Researcher: How does a nanobody grip a helical surface where greasy side chains lie among serines and long, charged residues? The target is an anti-sigma factor antagonist from Oscillatoriales.

Target sequence: MKTVDIKKHIILTPHHRLDLVGANAIKEQFLSLIEKEANLWIIDMANVEFIDSSGLSALVIGLKTARDHGYSLVICNLNPTVKLTFEITQLDRVFQIFNNLDEVFSDFD

Starting nanobody: QVQLVESGGGLVQAGGSLRLSCAASGSISNAVMVGWYRQAPGKQRELVAAILVGDFLYYADSVKGRFTLSRDNAKNTVYLQMNSLKPEDTAVYYCNVLLSQFYWGQGTQVTVSS

Here is the predicted structure of the unmutated complex.
Amino acid sequence: MKTVDIKKHIILTPHHRLDLVGANAIKEQFLSLIEKEANLWIIDMANVEFIDSSGLSALVIGLKTARDHGYSLVICNLNPTVKLTFEITQLDRVFQIFNNLDEVFSDFD
Amino acid sequence: QVQLVESGGGLVQAGGSLRLSCAASGSISNAVMVGWYRQAPGKQRELVAAILVGDFLYYADSVKGRFTLSRDNAKNTVYLQMNSLKPEDTAVYYCNVLLSQFYWGQGTQVTVSS
């Protein structure tokens, strides 16, 4: 059972690499979302082919930022290479990860 | 480079308590994540508890209410207080820190006898 009533969502579609440059870009996007009254942040990773520890760090910062404002952050559409990175680090236990957007909306309606 | 050294493991009776410590050779105040993993014989390593940036705490369902994770940034040390221990908590416990990369300790054995 979700503890947050979802009023509005925003979907972020990061660029192909969540490395240092991509991490900085998505962190800036998280900051811009704080004032936008969207209490569900969806990170659609369909176009992300590579992630390193900088990218993982940015996602953790985003999760904390969302949580601090009473929002939720979820991830979906991990390709196999990126999914393996989450599994190896066990960060798939920390984030709410869905196969696709339809599953996100089914879970949060 | 950061080196992590675990201590505090040992043999304990079911229902008992242990406190694990993880001393870091350098500052961990900027770490995005600090935490503990464990690996039982023949099983995959699993995340037990973590402190994420902004003091966001994660606990595995199997340890919630029994384990408490904390840190002392002045001493560059992470602690895992383990109470009400069960035989299924028997494992090697590894300290982990995420900075620019993941750093791992050597592990400390925890054995819980029935």
């Amino acid at each position: 059972m979700k503890t947050v009533d979802i009023k509005k969502h925003i979907i972020l579609t990061p660029h192909h690499r969540l490395d240092l440059v991509g991490a900085n870009a998505i962190k800036e996007q998280f900051l811009s979302l704080i004032e936008k009254e969207a209490n569900l942040w969806i990170i659609d990773m369909a176009n992300v082919e590579f992630i390193d520890s900088s990218g993982l760090s940015a996602l953790v910062i985003g999760l904390k930022t969302a949580r601090d404002h009473g929002y939720s952050l979820v991830i979906c559409n991990l390709n196999p290479t990126v999914k393996l990175t989450f599994e190896i680090t066990q960060l798939d236990r920390v984030f709410q990860i869905f196969n696709n957007l339809d599953e996100v909306f089914s879970d949060f309606d | 480079q950061v080196q992590l050294v675990e201590s505090g493991g040992g043999l304990v009776q079911a229902g008992g308590s242990l406190r694990l410590s993880c001393a870091a050779s350098g500052s961990i105040s900027n770490a995005v994540m600090v935490g503990w993993y464990r690996q039982a014989p023949g099983k995959q390593r699993e995340l037990v508890a973590a402190i994420l940036v902004g003091d966001f705490l994660y606990y595995a369902d199997s340890v919630k209410g029994r384990f408490t994770l904390s840190r002392d940034n002045a001493k560059n040390t992470v602690y895992l207080q383990m109470n009400s221990l069960k035989p299924e908590d028997t494992a090697v416990y590894y300290c982990n820190v995420l900075l620019s990369q993941f750093y791992w300790g050597q592990g400390t054995q925890v054995t819980v006898s029935s």

Modeller: It has to cover the nonpolar parts without stranding polar groups away from water. Every structure here, and every verdict on binding, is computed rather than measured. Numbering runs sequentially along each chain, without an antibody scheme.

Researcher: The first trial swaps the binder's phenylalanine 56 to arginine in CDR2 and glutamine 101 to leucine in CDR3. Is it worth synthesizing for tighter binding?

Modeller: No, it is predicted to bind far worse, with no reliable pose. Phe56 lies against target Leu63 and Arg67, while Gln101 only grazes target Ser53. Arginine beside arginine may repel, though either swap could be responsible.

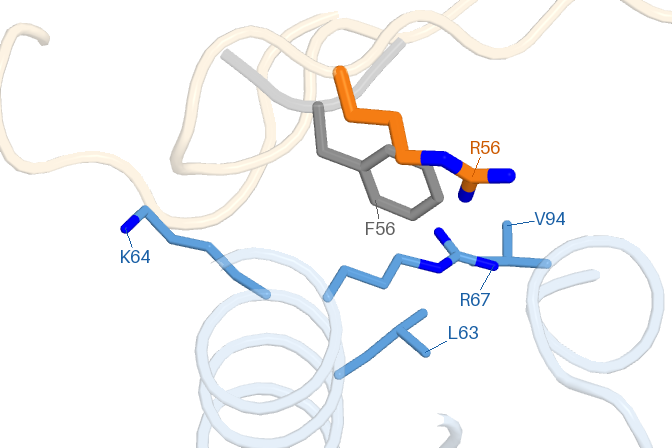
Phenylalanine 56 to arginine near target Leu63, Lys64, Arg67 and Val94, with the old side chain gray, the new one orange and target residues blue. Throughout, dashed lines are the polar contacts of just the one model drawn; the text goes by what most predictions agree on, which may be fewer bonds.

Researcher: Do leucine 52 to methionine in CDR2 and leucine 98 to arginine in CDR3 give better affinity?

Modeller: No, predicted affinity is much poorer, and the placement is uncertain. Leu52 rests on target Val60, and Leu98 skims target Ser53 and Ser57. Methionine is more flexible and arginine adds a charge, but their effects can't be separated.

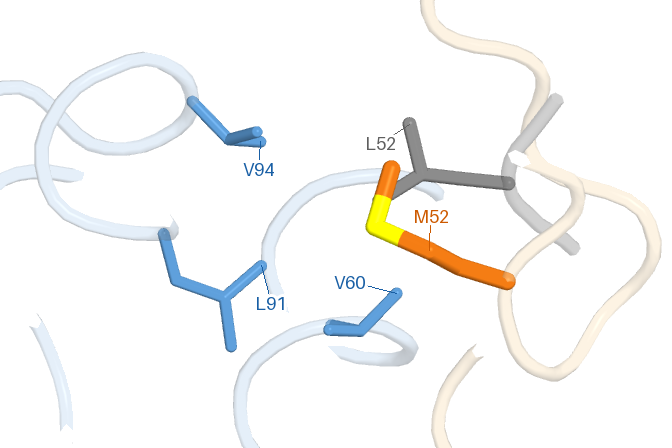
Leucine 52 to methionine, with target Val60, Leu91 and Val94.

Researcher: Which way does binding move with tyrosine 58 to glycine in CDR2, plus leucine 98 to arginine?

Modeller: Sharply downward in the prediction, again without a dependable pose. Glycine removes a ring that lies on target Arg93 and Val94. Arg98 is suspect in both pairings, but never appears alone.

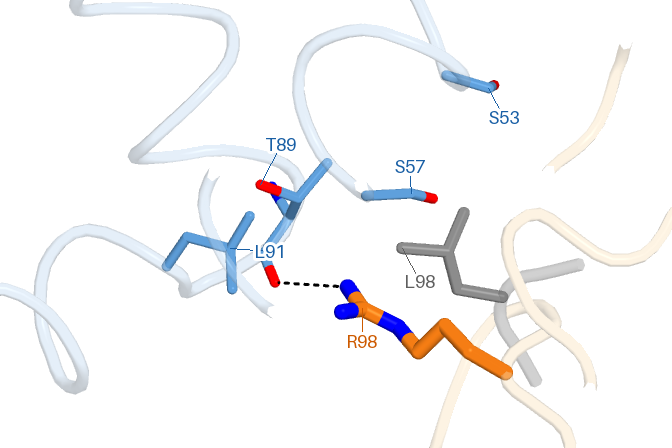
Leucine 98 to arginine, with target Ser53, Ser57, Thr89 and Leu91.

Researcher: Does glycine 54 to leucine, in CDR2, make a stronger or weaker binder?

Modeller: Much stronger, as modelled. Glycine hardly reaches target Lys64, whereas leucine settles against both Ile61 and Lys64, probably covering exposed hydrocarbon, including lysine's stem. The binder's Phe56 also gains target Val94, and its Phe102 gains target Ile88. This becomes the parent sequence.

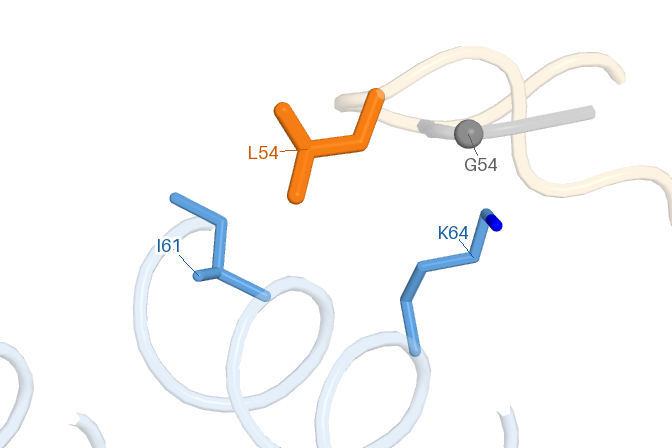
Glycine 54 to leucine, with target Ile61 and Lys64.

Researcher: How would binding shift with leucine 54 to serine and phenylalanine 56 to isoleucine?

Modeller: It is expected to weaken greatly. Ser54 makes no lasting contact. Ile56 keeps target Leu63, Lys64 and Arg67 but loses Val60 and Val94, and the binder's Arg45 loses its hydrogen bond to the target's Gln90 backbone. Giving up Leu54 plausibly hurts, though isoleucine may share the blame.

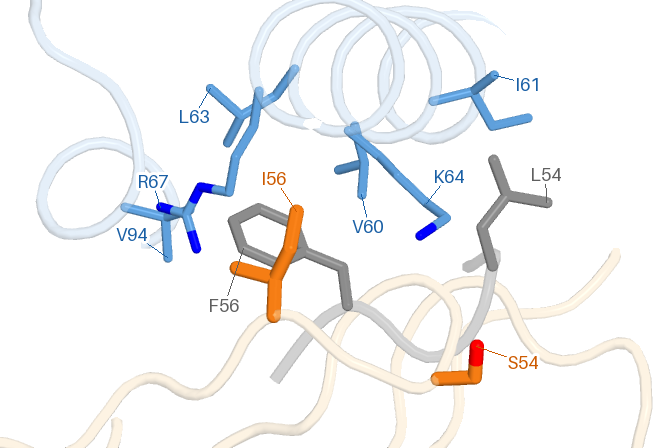
Leucine 54 to serine and phenylalanine 56 to isoleucine, with target Val60, Ile61, Leu63, Lys64, Arg67 and Val94.

Researcher: If I drop tyrosine 58 to phenylalanine from the panel, am I missing a better binder?

Modeller: No, predicted binding is about the same. Either ring lies on target Arg93 and Val94, so the hydroxyl seems dispensable. The binder's Val53 slips off target Ile61, and the parent sequence keeps tyrosine.

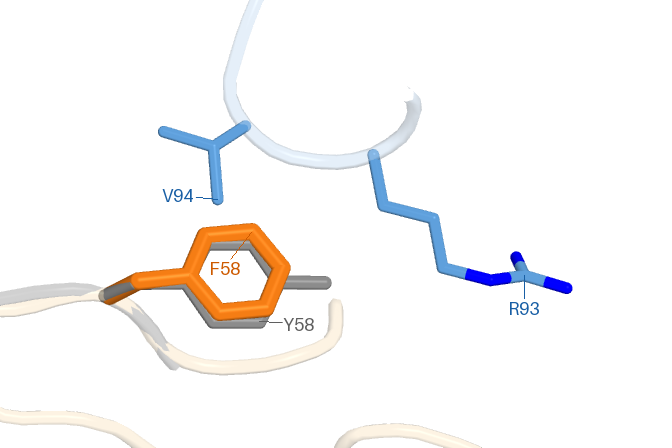
Tyrosine 58 to phenylalanine, with target Arg93 and Val94.

Researcher: Is valine 53 to serine, in CDR2, worth making?

Modeller: No, it is predicted to bind far worse. Valine nestles against target Ser57, Val60 and Ile61. With serine the nanobody shifts, leaving that residue brushing target Arg67 and Asp68 and moving the binder's Val32 onto target Val60 and Ile61. Valine's nonpolar branches appear to hold the loop in register.

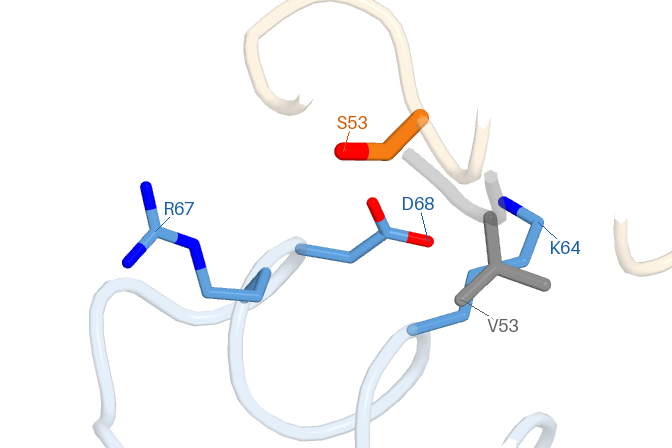
Valine 53 to serine, with the old binder laid onto the new pose, near target Lys64, Arg67 and Asp68.

Researcher: Does tyrosine 58 to arginine improve on the parent sequence's affinity?

Modeller: No, computed affinity is far poorer, and no convincing pose emerges. The swap replaces the ring on target Arg93 and Val94 with a flexible cation, which Arg93 probably repels.

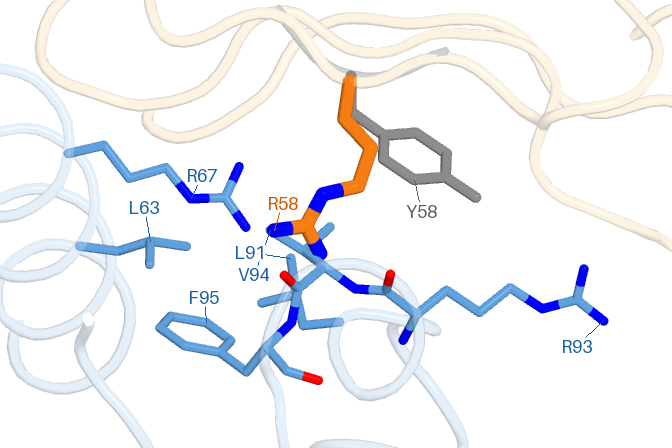
Tyrosine 58 to arginine, laid onto the earlier pose, with target residues including Arg67, Leu91, Arg93 and Val94.

Researcher: Where does binding go with leucine 52 to glycine and leucine 54 to methionine?

Modeller: Steeply downward, by prediction, with the pose unresolved. The two leucines cover target Val60, Ile61 and Lys64. Glycine could leave a gap and loosen the loop, but methionine's part is unknown.

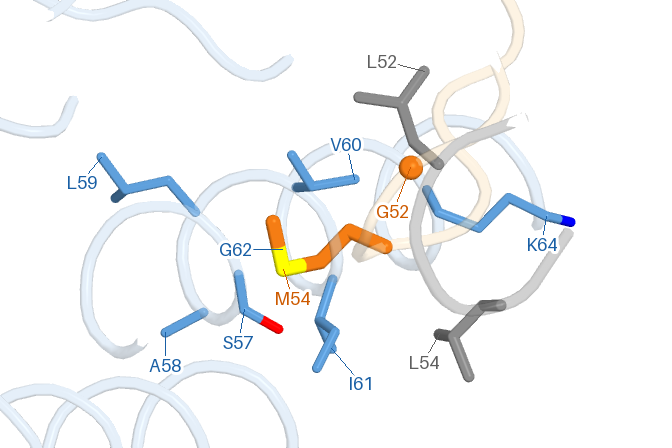
Leucine 52 to glycine and leucine 54 to methionine, laid onto the earlier pose, with target residues including Ser57, Val60, Ile61 and Lys64.

Researcher: Is leucine 98 to valine stronger or weaker than the parent sequence?

Modeller: Weaker, in the model. Leucine now just reaches target Leu56 and Thr89, while valine holds no steady contact, and the binder's Val53 loses target Ile61. Valine is probably too short.

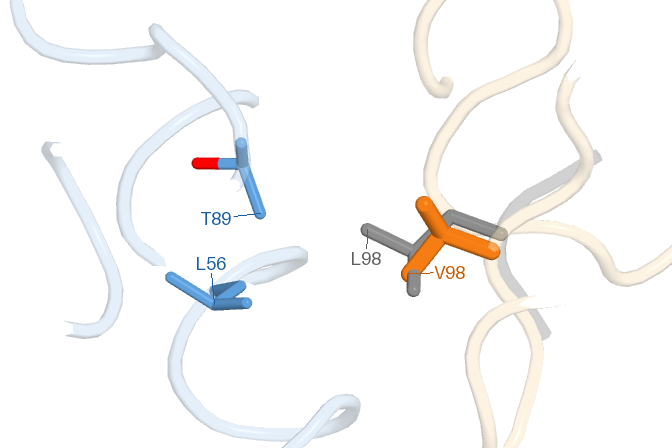
Leucine 98 to valine, with target Leu56 and Thr89.

Researcher: What would phenylalanine 56 to leucine do to binding?

Modeller: It is predicted to strengthen it. The ring touches target Val60, Leu63, Lys64, Arg67 and Val94, while leucine keeps Leu63 and Lys64. The contacts don't explain the gain; perhaps the smaller side chain fits more easily. Leu56 joins Leu54 in the parent sequence.

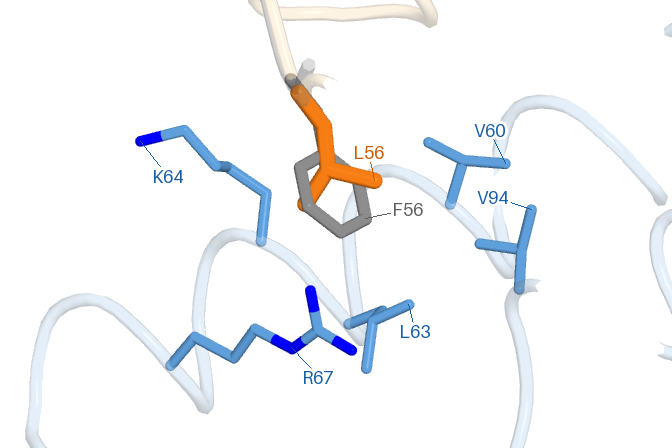
Phenylalanine 56 to leucine, with target Val60, Leu63, Lys64, Arg67 and Val94.

Researcher: I'm tempted to skip the binder's leucine 56 to lysine. Would I lose a better design?

Modeller: No, skip it; predicted binding falls steeply and no trustworthy pose remains. Leucine offers hydrocarbon to target Leu63 and Lys64. Lysine brings positive charge near the target's Lys64 and Arg67, a likely mismatch that echoes the earlier arginine here.

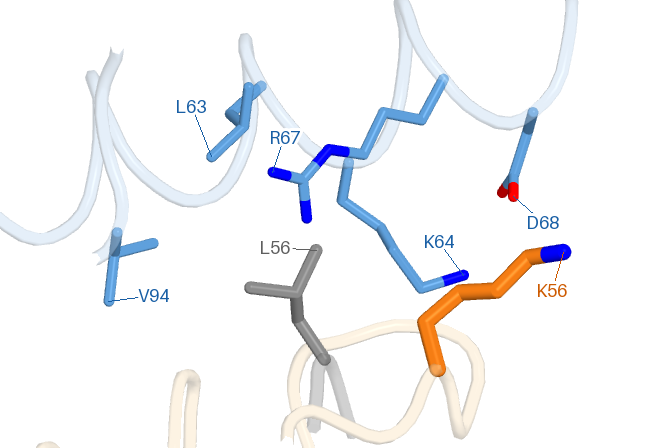
Leucine 56 to lysine, with target Leu63, Lys64, Arg67, Asp68 and Val94.

Researcher: Would valine 32 to proline, in CDR1, be worth synthesizing?

Modeller: No, it is expected to bind far worse, and it finds no settled placement. Valine sits against target Ser53, Leu56 and Ser57. Proline restricts the backbone and removes its amide hydrogen, which may distort the loop.

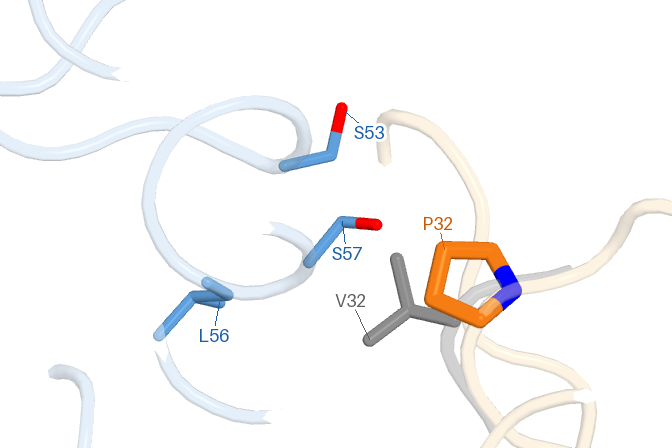
Valine 32 to proline, laid onto the earlier pose, with target Ser53, Leu56 and Ser57.

Researcher: Do tyrosine 58 to phenylalanine and CDR3's phenylalanine 102 to methionine give better affinity?

Modeller: Yes, predicted affinity improves. Phe58 stays on target Arg93 and Val94, and Met102 takes over the contacts with target Ile88 and Thr89. The binder's Leu47 gains a backbone hydrogen bond to target Arg93, and its Leu98 presses on target Thr89. Phe58 alone was neutral earlier, hinting at methionine's adaptable shape, but the parent sequence has changed since, so the credit stays with the pair. Both carry forward.

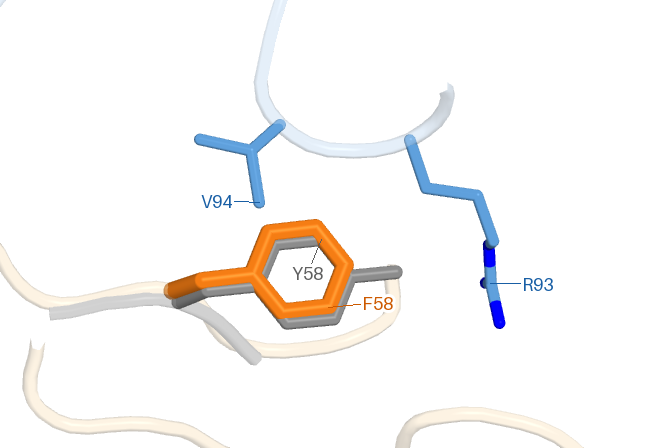
Tyrosine 58 to phenylalanine in the paired variant, with target Arg93 and Val94.

Researcher: Which direction does binding take with phenylalanine 58 to leucine?

Modeller: Far downward, as computed. Leucine keeps target Val94 but loses Arg93. The binder's framework also loses the Glu46 salt bridge to Arg93 and the backbone hydrogen bonds linking Arg45 and Leu47 to target Gln90. A flat ring may hold Arg93 in place and so support that network.

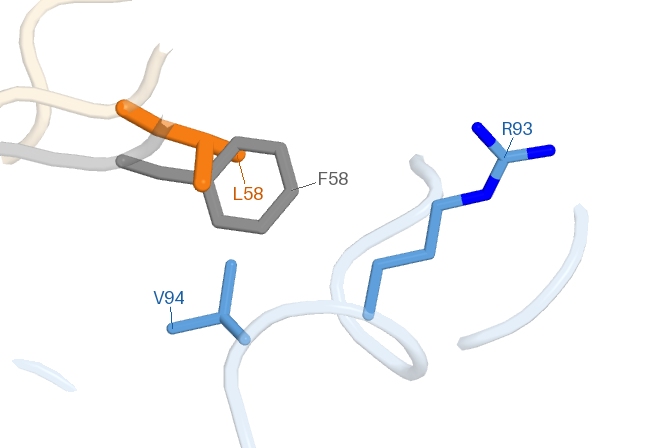
Phenylalanine 58 to leucine, with target Arg93 and Val94.

Researcher: Is leucine 99 to valine, in CDR3, stronger or weaker?

Modeller: Neither; it is predicted to be about on par. Leucine grazes target Ser53, and the valine variant makes a backbone hydrogen bond to it, with no evident benefit. The parent sequence keeps leucine.

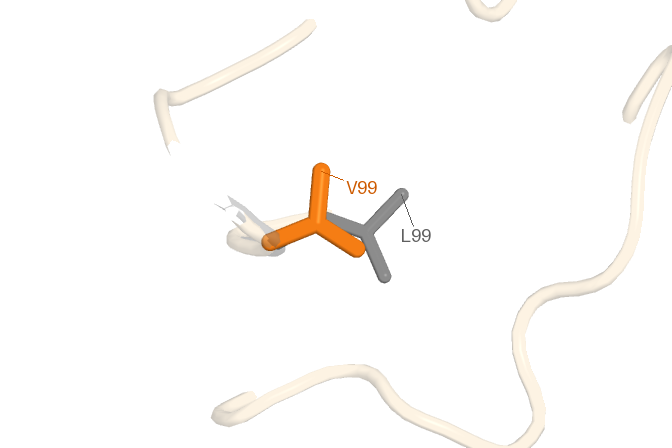
Leucine 99 to valine, with no target residue close enough to draw.

Researcher: Which design comes out best overall?

Modeller: The one carrying Leu54, Leu56, Phe58 and Met102. It has a confidently modelled interface and is predicted to bind far better than the start.

Final nanobody: QVQLVESGGGLVQAGGSLRLSCAASGSISNAVMVGWYRQAPGKQRELVAAILVLDLLFYADSVKGRFTLSRDNAKNTVYLQMNSLKPEDTAVYYCNVLLSQMYWGQGTQVTVSS

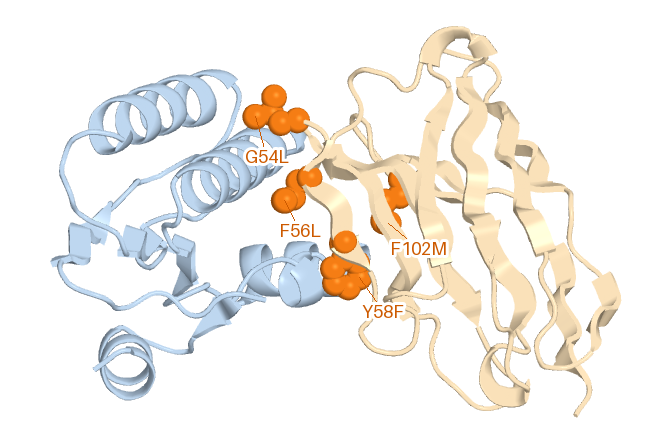
The final complex, with the target pale blue, the binder pale orange and the changed side chains as orange spheres.

Researcher: So what does this target want from a binder?

Modeller: The predictions favor a nonpolar CDR2, with Leu52, Val53, Leu54 and Leu56 covering the target's Val60, Ile61, Leu63 and Lys64. Binder position 58 wants an aromatic ring against target Arg93 and Val94, beside framework Tyr37, Arg45, Glu46 and Leu47, which make polar bonds to target Thr89, Gln90 and Arg93. The binder's Val32 covers the target's Ser53, Leu56 and Ser57, while its Leu98 and Met102 supply nonpolar reach toward target Thr89.

They argue against positive charge at binder positions 56 and 58, serine at 53, proline at 32, and shrinking the side chains at 54, 58 or 98. Bulk alone is no guide, since leucine is favored over phenylalanine at 56 and the reverse holds at 58.